# Mutating a nanobody against Arthrobacter HPr

The target is the phosphocarrier protein HPr from Arthrobacter.

Target sequence: MYTRKATIAASVGLHARPAAVFVRAVNKTGLPITLAKAGLAPVDGRSLLEVMSADFACGCEVEIAVAAGSHDDSHVRRAIDQLAQLLLTDLTDPA

Starting nanobody, numbered sequentially along the chain: QVQLVESGGGLVQAGGSLRLSCAASGYTDSISLMGWFRQAPGKEREGVAAMFLVIGYTLYADSVKGRFTISRDKGKNTVYLQMDSLKPEDTATYYCAASTGIDFDTDPSQWGQGTQVTVSS

Here is the predicted structure of the unmutated complex.
Amino acid sequence: MYTRKATIAASVGLHARPAAVFVRAVNKTGLPITLAKAGLAPVDGRSLLEVMSADFACGCEVEIAVAAGSHDDSHVRRAIDQLAQLLLTDLTDPA
Amino acid sequence: QVQLVESGGGLVQAGGSLRLSCAASGYTDSISLMGWFRQAPGKEREGVAAMFLVIGYTLYADSVKGRFTISRDKGKNTVYLQMDSLKPEDTATYYCAASTGIDFDTDPSQWGQGTQVTVSS
Repeated sequence: MYTRKATIAASVGLHARPAAVFVRAVNKTGLPITLAKAGLAPVDGRSLLEVMSADFACGCEVEIAVAAGSHDDSHVRRAIDQLAQLLLTDLTDPA
Repeated sequence: QVQLVESGGGLVQAGGSLRLSCAASGYTDSISLMGWFRQAPGKEREGVAAMFLVIGYTLYADSVKGRFTISRDKGKNTVYLQMDSLKPEDTATYYCAASTGIDFDTDPSQWGQGTQVTVSS
């Protein structure tokens, strides 16, 4: 199972605009992406409310994965790699 | 194989606009990242704008933020660069690039032949 860790770069964490940008990116993948802190239950990366309620602060390390299911391995890898790169970026307004 | 064809370059006065197009054809299913680079005579090639195609996120060089916009046709591998408020300093050959990964340097990539943009004062 392909998973990847990333550190949240956005100064406000995954709240407000950074959270909206991330959740929109997740929904564009068409995949049931999950996001988790170490030792905590995963949250649904497709849900803005769950992502913001989990309080992913700046500097927090999170694990990006796909919920169980049959998915194309290369699509999953590309999606997770791009989502990880997004979290490492100090997110700004969508252009 | 992927082929990239740029179009839309030309001569424009400062303050004007141009729209560049890059059409990708061939085996395009593996393309993850598309973007635009430019090179002026005597200068190093520099990145201008890029888009991660799976998640739709866009990146811009600081020198073009707020003036240039990268976009994509829904369901197609054609990307555009809308260039507004053009300056003489934007004069360069503009190249389209496509990569199968997350950057153009370490992952396999393809490049177009380039299109000339000239901005007169």

All structures and binding changes here are computed predictions, and none is measured.

## I55→Y

The starting nanobody is the first template, the design to be mutated and compared against. Its I55, in CDR2, rests against target A25, Q82, L83 and L86 and forms a backbone hydrogen bond with Q82.

Predictions suggest that I55→Y may make the binder far less potent. No reliable binding geometry emerges, plausibly because the ring is too large for this site between helices.

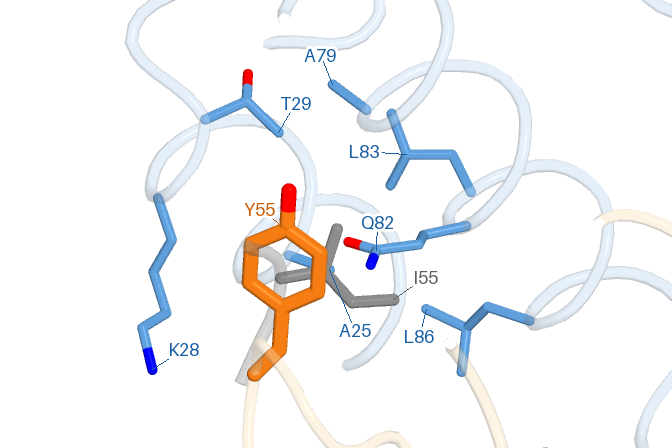
I55→Y near target A25, Q82, L83 and L86, with the old side chain gray, the new one orange and target residues blue. Throughout, dashed lines are the polar contacts of just the one model drawn; the text counts only contacts that most of the models share.

## I55→V + Y57→W

This design shortens I55 and enlarges Y57, a CDR2 residue lying against target V21, L86 and L91.

The variant shows a predicted loss of affinity. W57 retains the tyrosine's partners, while V55 no longer reaches target L86. Looser hydrophobic packing is a likely cause, although the mutations are not tested separately.

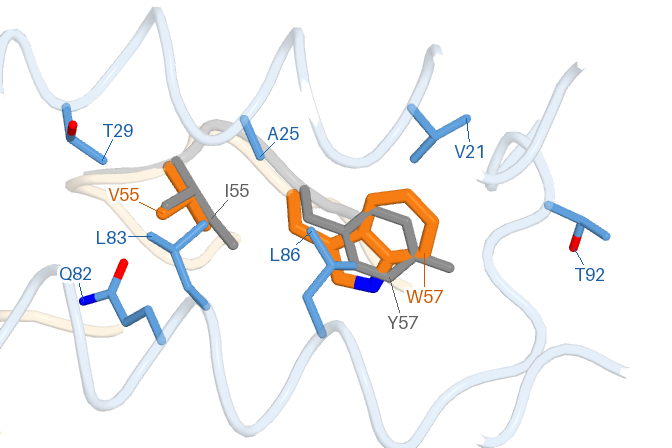
I55→V + Y57→W with target V21, A25, L83 and L86.

## D29→S + T100→N

In the template, D29 of CDR1 grazes target R78, and T100 of CDR3 has no lasting partner.

The model reports essentially unaltered binding, and the template stays. S29 forms a backbone hydrogen bond with R78, N100 remains unengaged, and binder Y57 loses target L91. These changes may be minor, or may cancel.

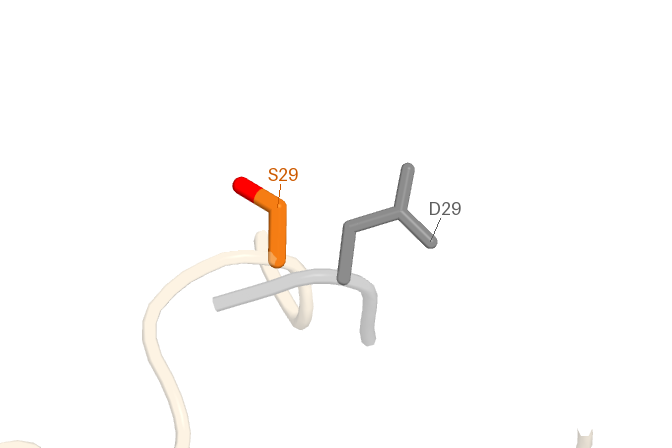
D29→S, with no target residue near enough to draw.

## S32→N + V54→I

Binder S32 and V54 each make a backbone hydrogen bond with target Q82, and V54 also sits against T29, A79 and Q82.

Against the target, this variant is predicted to perform on par with the template, which is retained. Both backbone bonds persist, N32 adds hydrogen bonds to target R78 and Q82, and I54 extends to H75 and R78. The added contacts do not explain the unchanged result.

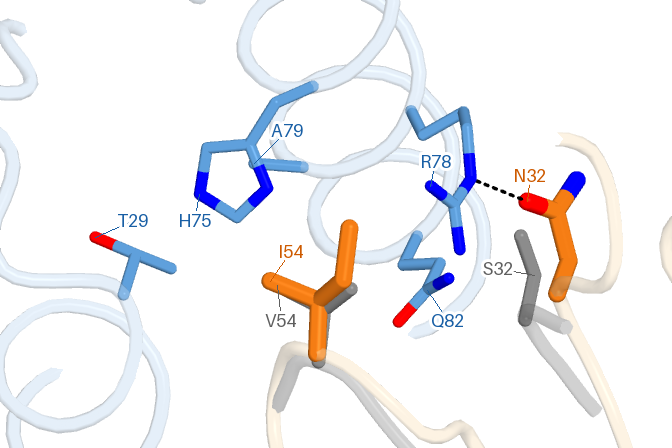
S32→N + V54→I with target T29, H75, R78, A79 and Q82.

## F52→T + V54→Y

Here CDR2 gives up the ring of F52, which covers target Q82 and Q85, and acquires one in place of V54, beside target T29 and A79.

In brief, the prediction is far worse. The binder cannot be placed with confidence. Lost packing at position 52, crowding at 54, or both could be responsible.

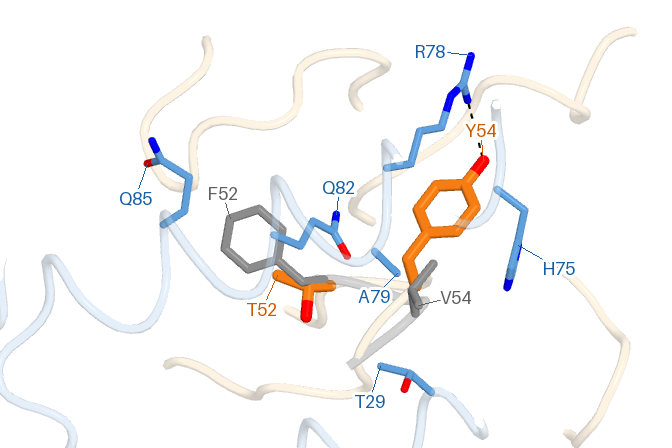
F52→T + V54→Y with target T29, A79, Q82 and Q85.

## I55→Q

Glutamine puts a polar amide where binder I55 meets target A25, L83 and L86.

I55→Q is expected to leave the binder far less potent than the template. The model finds no convincing complex. Burying an amide costs it hydrogen bonds to water, which these nonpolar neighbors probably cannot replace.

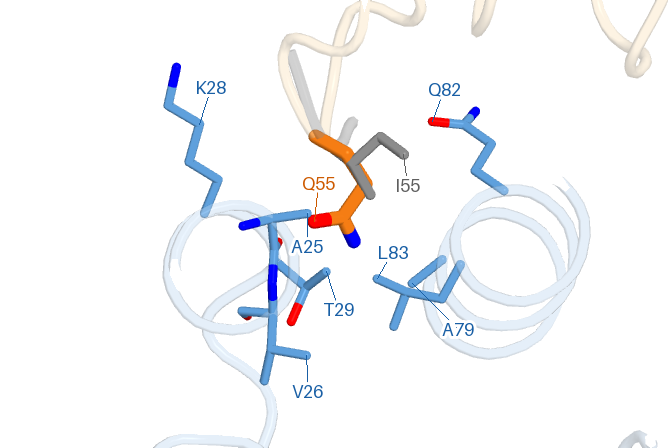
I55→Q laid onto the template's pose, near target A25, T29, Q82 and L83.

## I55→K

Lysine brings a long, positively charged side chain to the same largely nonpolar surroundings of binder I55.

The variant gives a large predicted affinity loss, with no dependable pose. The cost of burying a charge is a likely reason, consistent with a site that prefers a compact hydrocarbon.

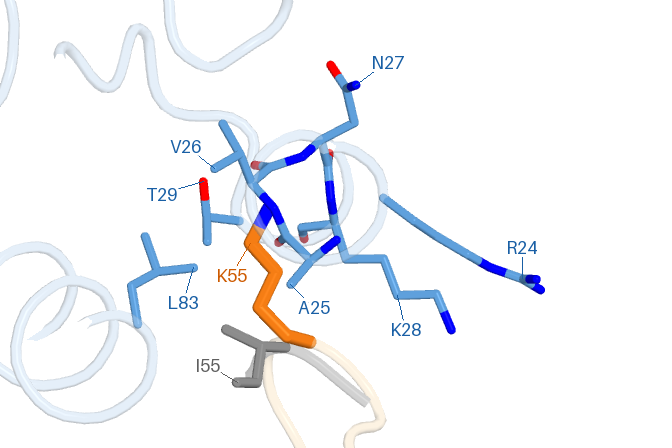
I55→K laid onto the template's pose, near target R24, A25, K28 and L83.

## V54→I

This mutation adds one carbon to binder V54, which touches target T29, A79 and Q82.

The model indicates improved binding, and the design becomes the template. I54 preserves the valine's contacts and backbone bond while reaching target H75 and R78, apparently filling spare room along the helix. Since the same mutation brings no gain alongside S32→N, the asparagine probably offsets its benefit.

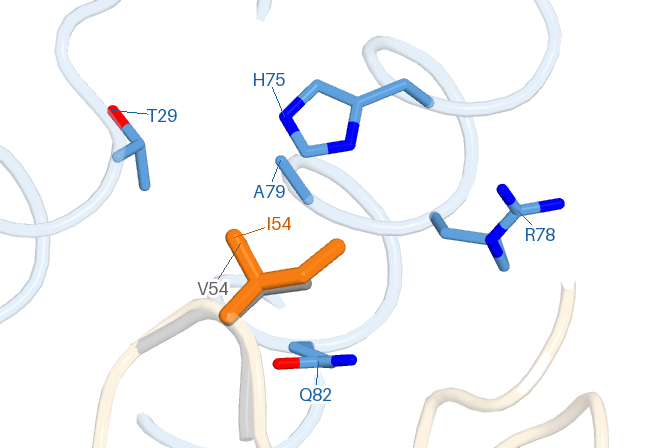
V54→I with target T29, H75, R78, A79 and Q82.

## F52→R

Arginine replaces the binder ring that lies across target Q82 and Q85.

Against the target, the variant is computed to perform worse than the template. R52 touches the same glutamines, binder I102 gains target Q82, and binder Y57 loses L91. A flexible, charged chain may cover this surface less well than a rigid ring.

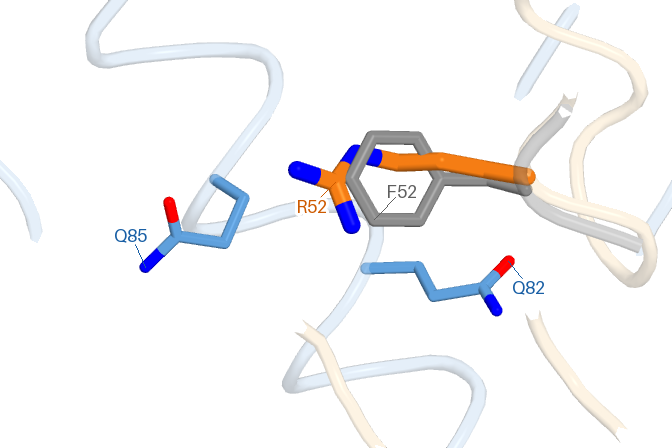
F52→R with target Q82 and Q85.

## I102→L

Binder I102, in CDR3, leans on target D81 and Q85. Leucine has the same size but branches farther from the backbone.

In a word, the predicted effect is neutral, and the mutation is set aside. L102 keeps D81 and trades Q85 for Q82, seemingly an even exchange.

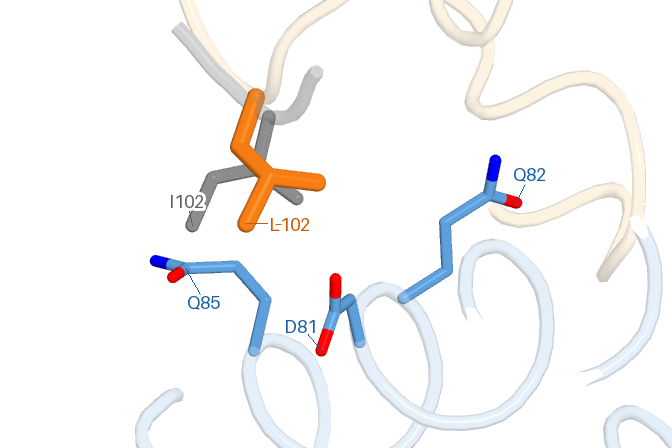
I102→L with target D81, Q82 and Q85.

## S30→W + I54→S

Binder S30 only brushes target R78, whereas I54 nestles among T29, H75, R78, A79 and Q82.

By prediction, the pair may render the binder far less potent than the template. No trustworthy pose results. A small, polar serine would plausibly forfeit the isoleucine's packing, though the bulky tryptophan may contribute.

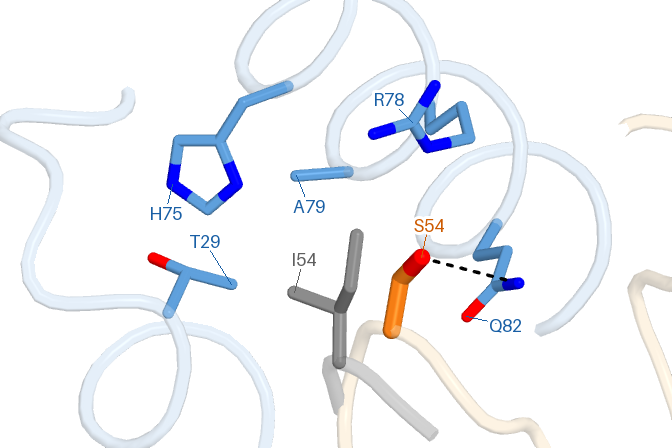
I54→S with target T29, H75, R78, A79 and Q82.

## D29→Q + F52→L

In the current template, D29 has a backbone hydrogen bond to target R78, and F52 covers Q82 and Q85.

Predicted affinity falls for this variant. Q29 merely skims R78, while L52 keeps the ring's partners. Binder Y57 gains a hydrogen bond to target T89 but loses L91. Either the missing backbone bond or the missing ring could account for the decline.

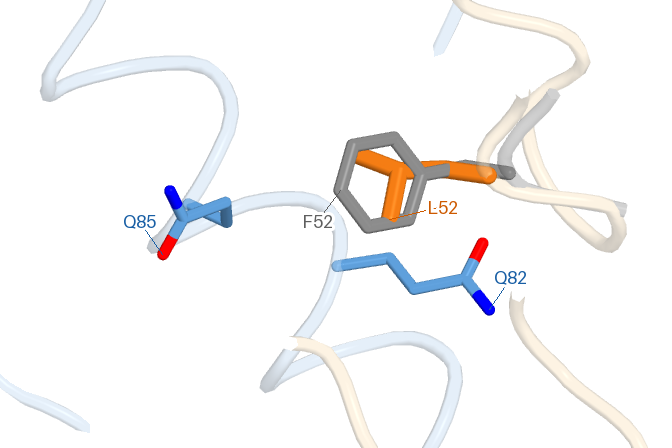
F52→L with target Q82 and Q85.

## S30→Y + T100→D

Binder S30 and T100 both make only marginal contact with target R78 in this template.

Modelled binding is about the same, so the template stands. Y30 settles against R78, while D100 scarcely reaches it despite their opposite charges. These positions may be too peripheral to contribute much.

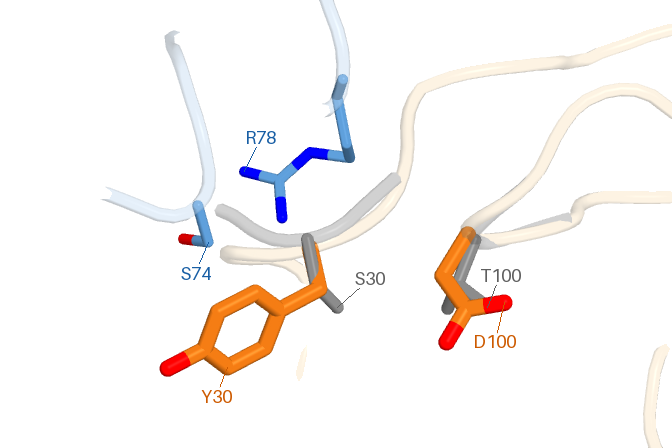
S30→Y + T100→D with target S74 and R78.

## I55→M + Y57→W

Methionine replaces binder I55 beside target A25, L83 and L86, and tryptophan replaces Y57 beside V21, L86 and L91.

The variant is expected to perform far worse against the target than the template, and its placement is uncertain. Tryptophan allows a defined pose alongside V55 on the earlier template, so suspicion falls on the longer, unbranched methionine, though its effect is not isolated.

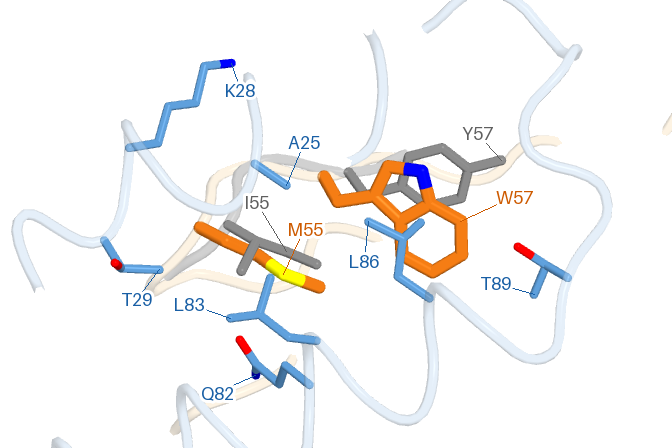
I55→M + Y57→W with target A25, L83, L86 and T89.

## S32→Q + I102→L

Template S32 hydrogen-bonds to target R78 and has a backbone bond with Q82, while I102 touches D81 and Q85.

In a word, the prediction is better, and both mutations enter the template. Q32 lies along R78 in place of bonding to it, keeps the backbone bond and adds a further hydrogen bond to Q82. L102 meets target D81 and Q82. Because I102→L alone is neutral, the gain probably reflects glutamine's longer reach, although it could depend on the pairing.

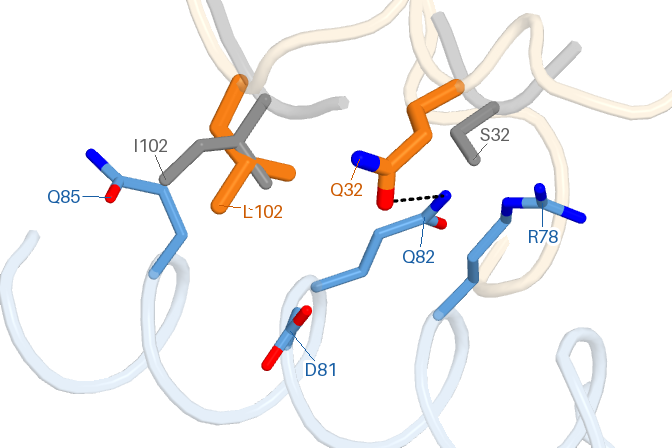
S32→Q + I102→L with target R78, D81, Q82 and Q85.

## S30→Y + Y57→Q

This design adds a ring at binder S30, on the fringe of target R78, and removes that of Y57, which spans target V21, L86 and L91.

The mutations may lower potency relative to the template, according to the model. Q57 retains only L86, Y30 grazes target S74 and R78, and binder Q32 loses its backbone bond to Q82. Since Y30 is tolerated in an earlier design, reduced hydrophobic coverage at position 57 is the likelier cause.

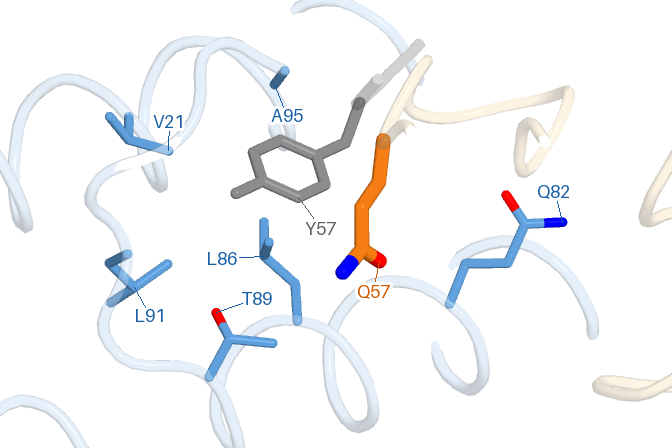
Y57→Q with target V21, L86 and L91.

## Y57→K + L102→F

Lysine replaces binder Y57 over target V21, L86 and L91, and phenylalanine replaces L102 beside target D81 and Q82.

The variant registers a predicted affinity loss. F102 adds target Q85, and binder I31 gains a backbone hydrogen bond to R78, but K57 holds only L86. As with glutamine, uncovering the nonpolar patch probably matters, although F102 may share the responsibility.

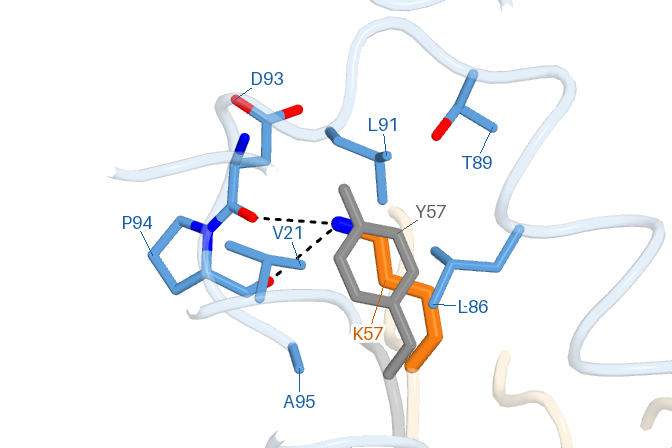
Y57→K with target V21, L86, L91 and D93.

## S32→Q + V54→I + I102→L and the target's preferences

The best design overall carries these three mutations. It is predicted to bind far better than the starting nanobody, with moderate confidence in the modelled interface.

Final sequence: QVQLVESGGGLVQAGGSLRLSCAASGYTDSIQLMGWFRQAPGKEREGVAAMFLIIGYTLYADSVKGRFTISRDKGKNTVYLQMDSLKPEDTATYYCAASTGLDFDTDPSQWGQGTQVTVSS

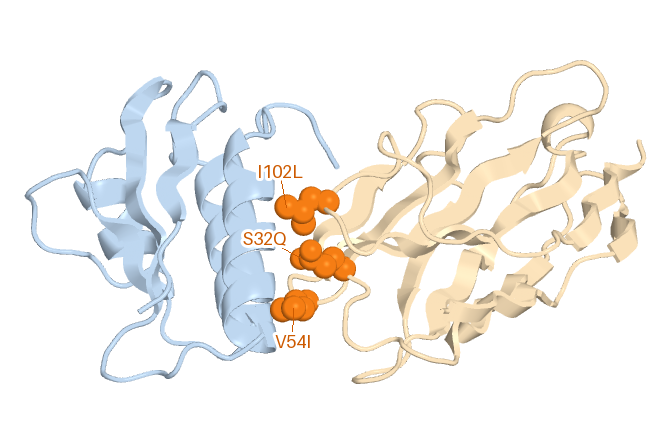
The final complex, with the target pale blue, the binder pale orange and the side chains from S32→Q + V54→I + I102→L as orange spheres.

The predictions favor a binder whose CDR2 presents closely fitted hydrophobic side chains to the helical surface around target Q82. Position 55 does best as isoleucine, against target A25, L83 and L86. Isoleucine also suits position 54, where it reaches farther than valine, and both residues make backbone hydrogen bonds with Q82. On either side, the favored residues are aromatic: F52 over target Q82 and Q85, and Y57 over V21, L86 and L91.

Around this core, the model favors glutamine at binder position 32, bridging target R78 and Q82, with leucine at 102. Positions 29, 30 and 100 tolerate some mutations without evident gain. The predictions argue against bulky, polar or charged residues at 55, and disfavor every design that replaces F52 or Y57 or puts serine or tyrosine at 54, although most of those also carry a second mutation. Extra contacts at the rim do not, in these models, make up for a disturbed core.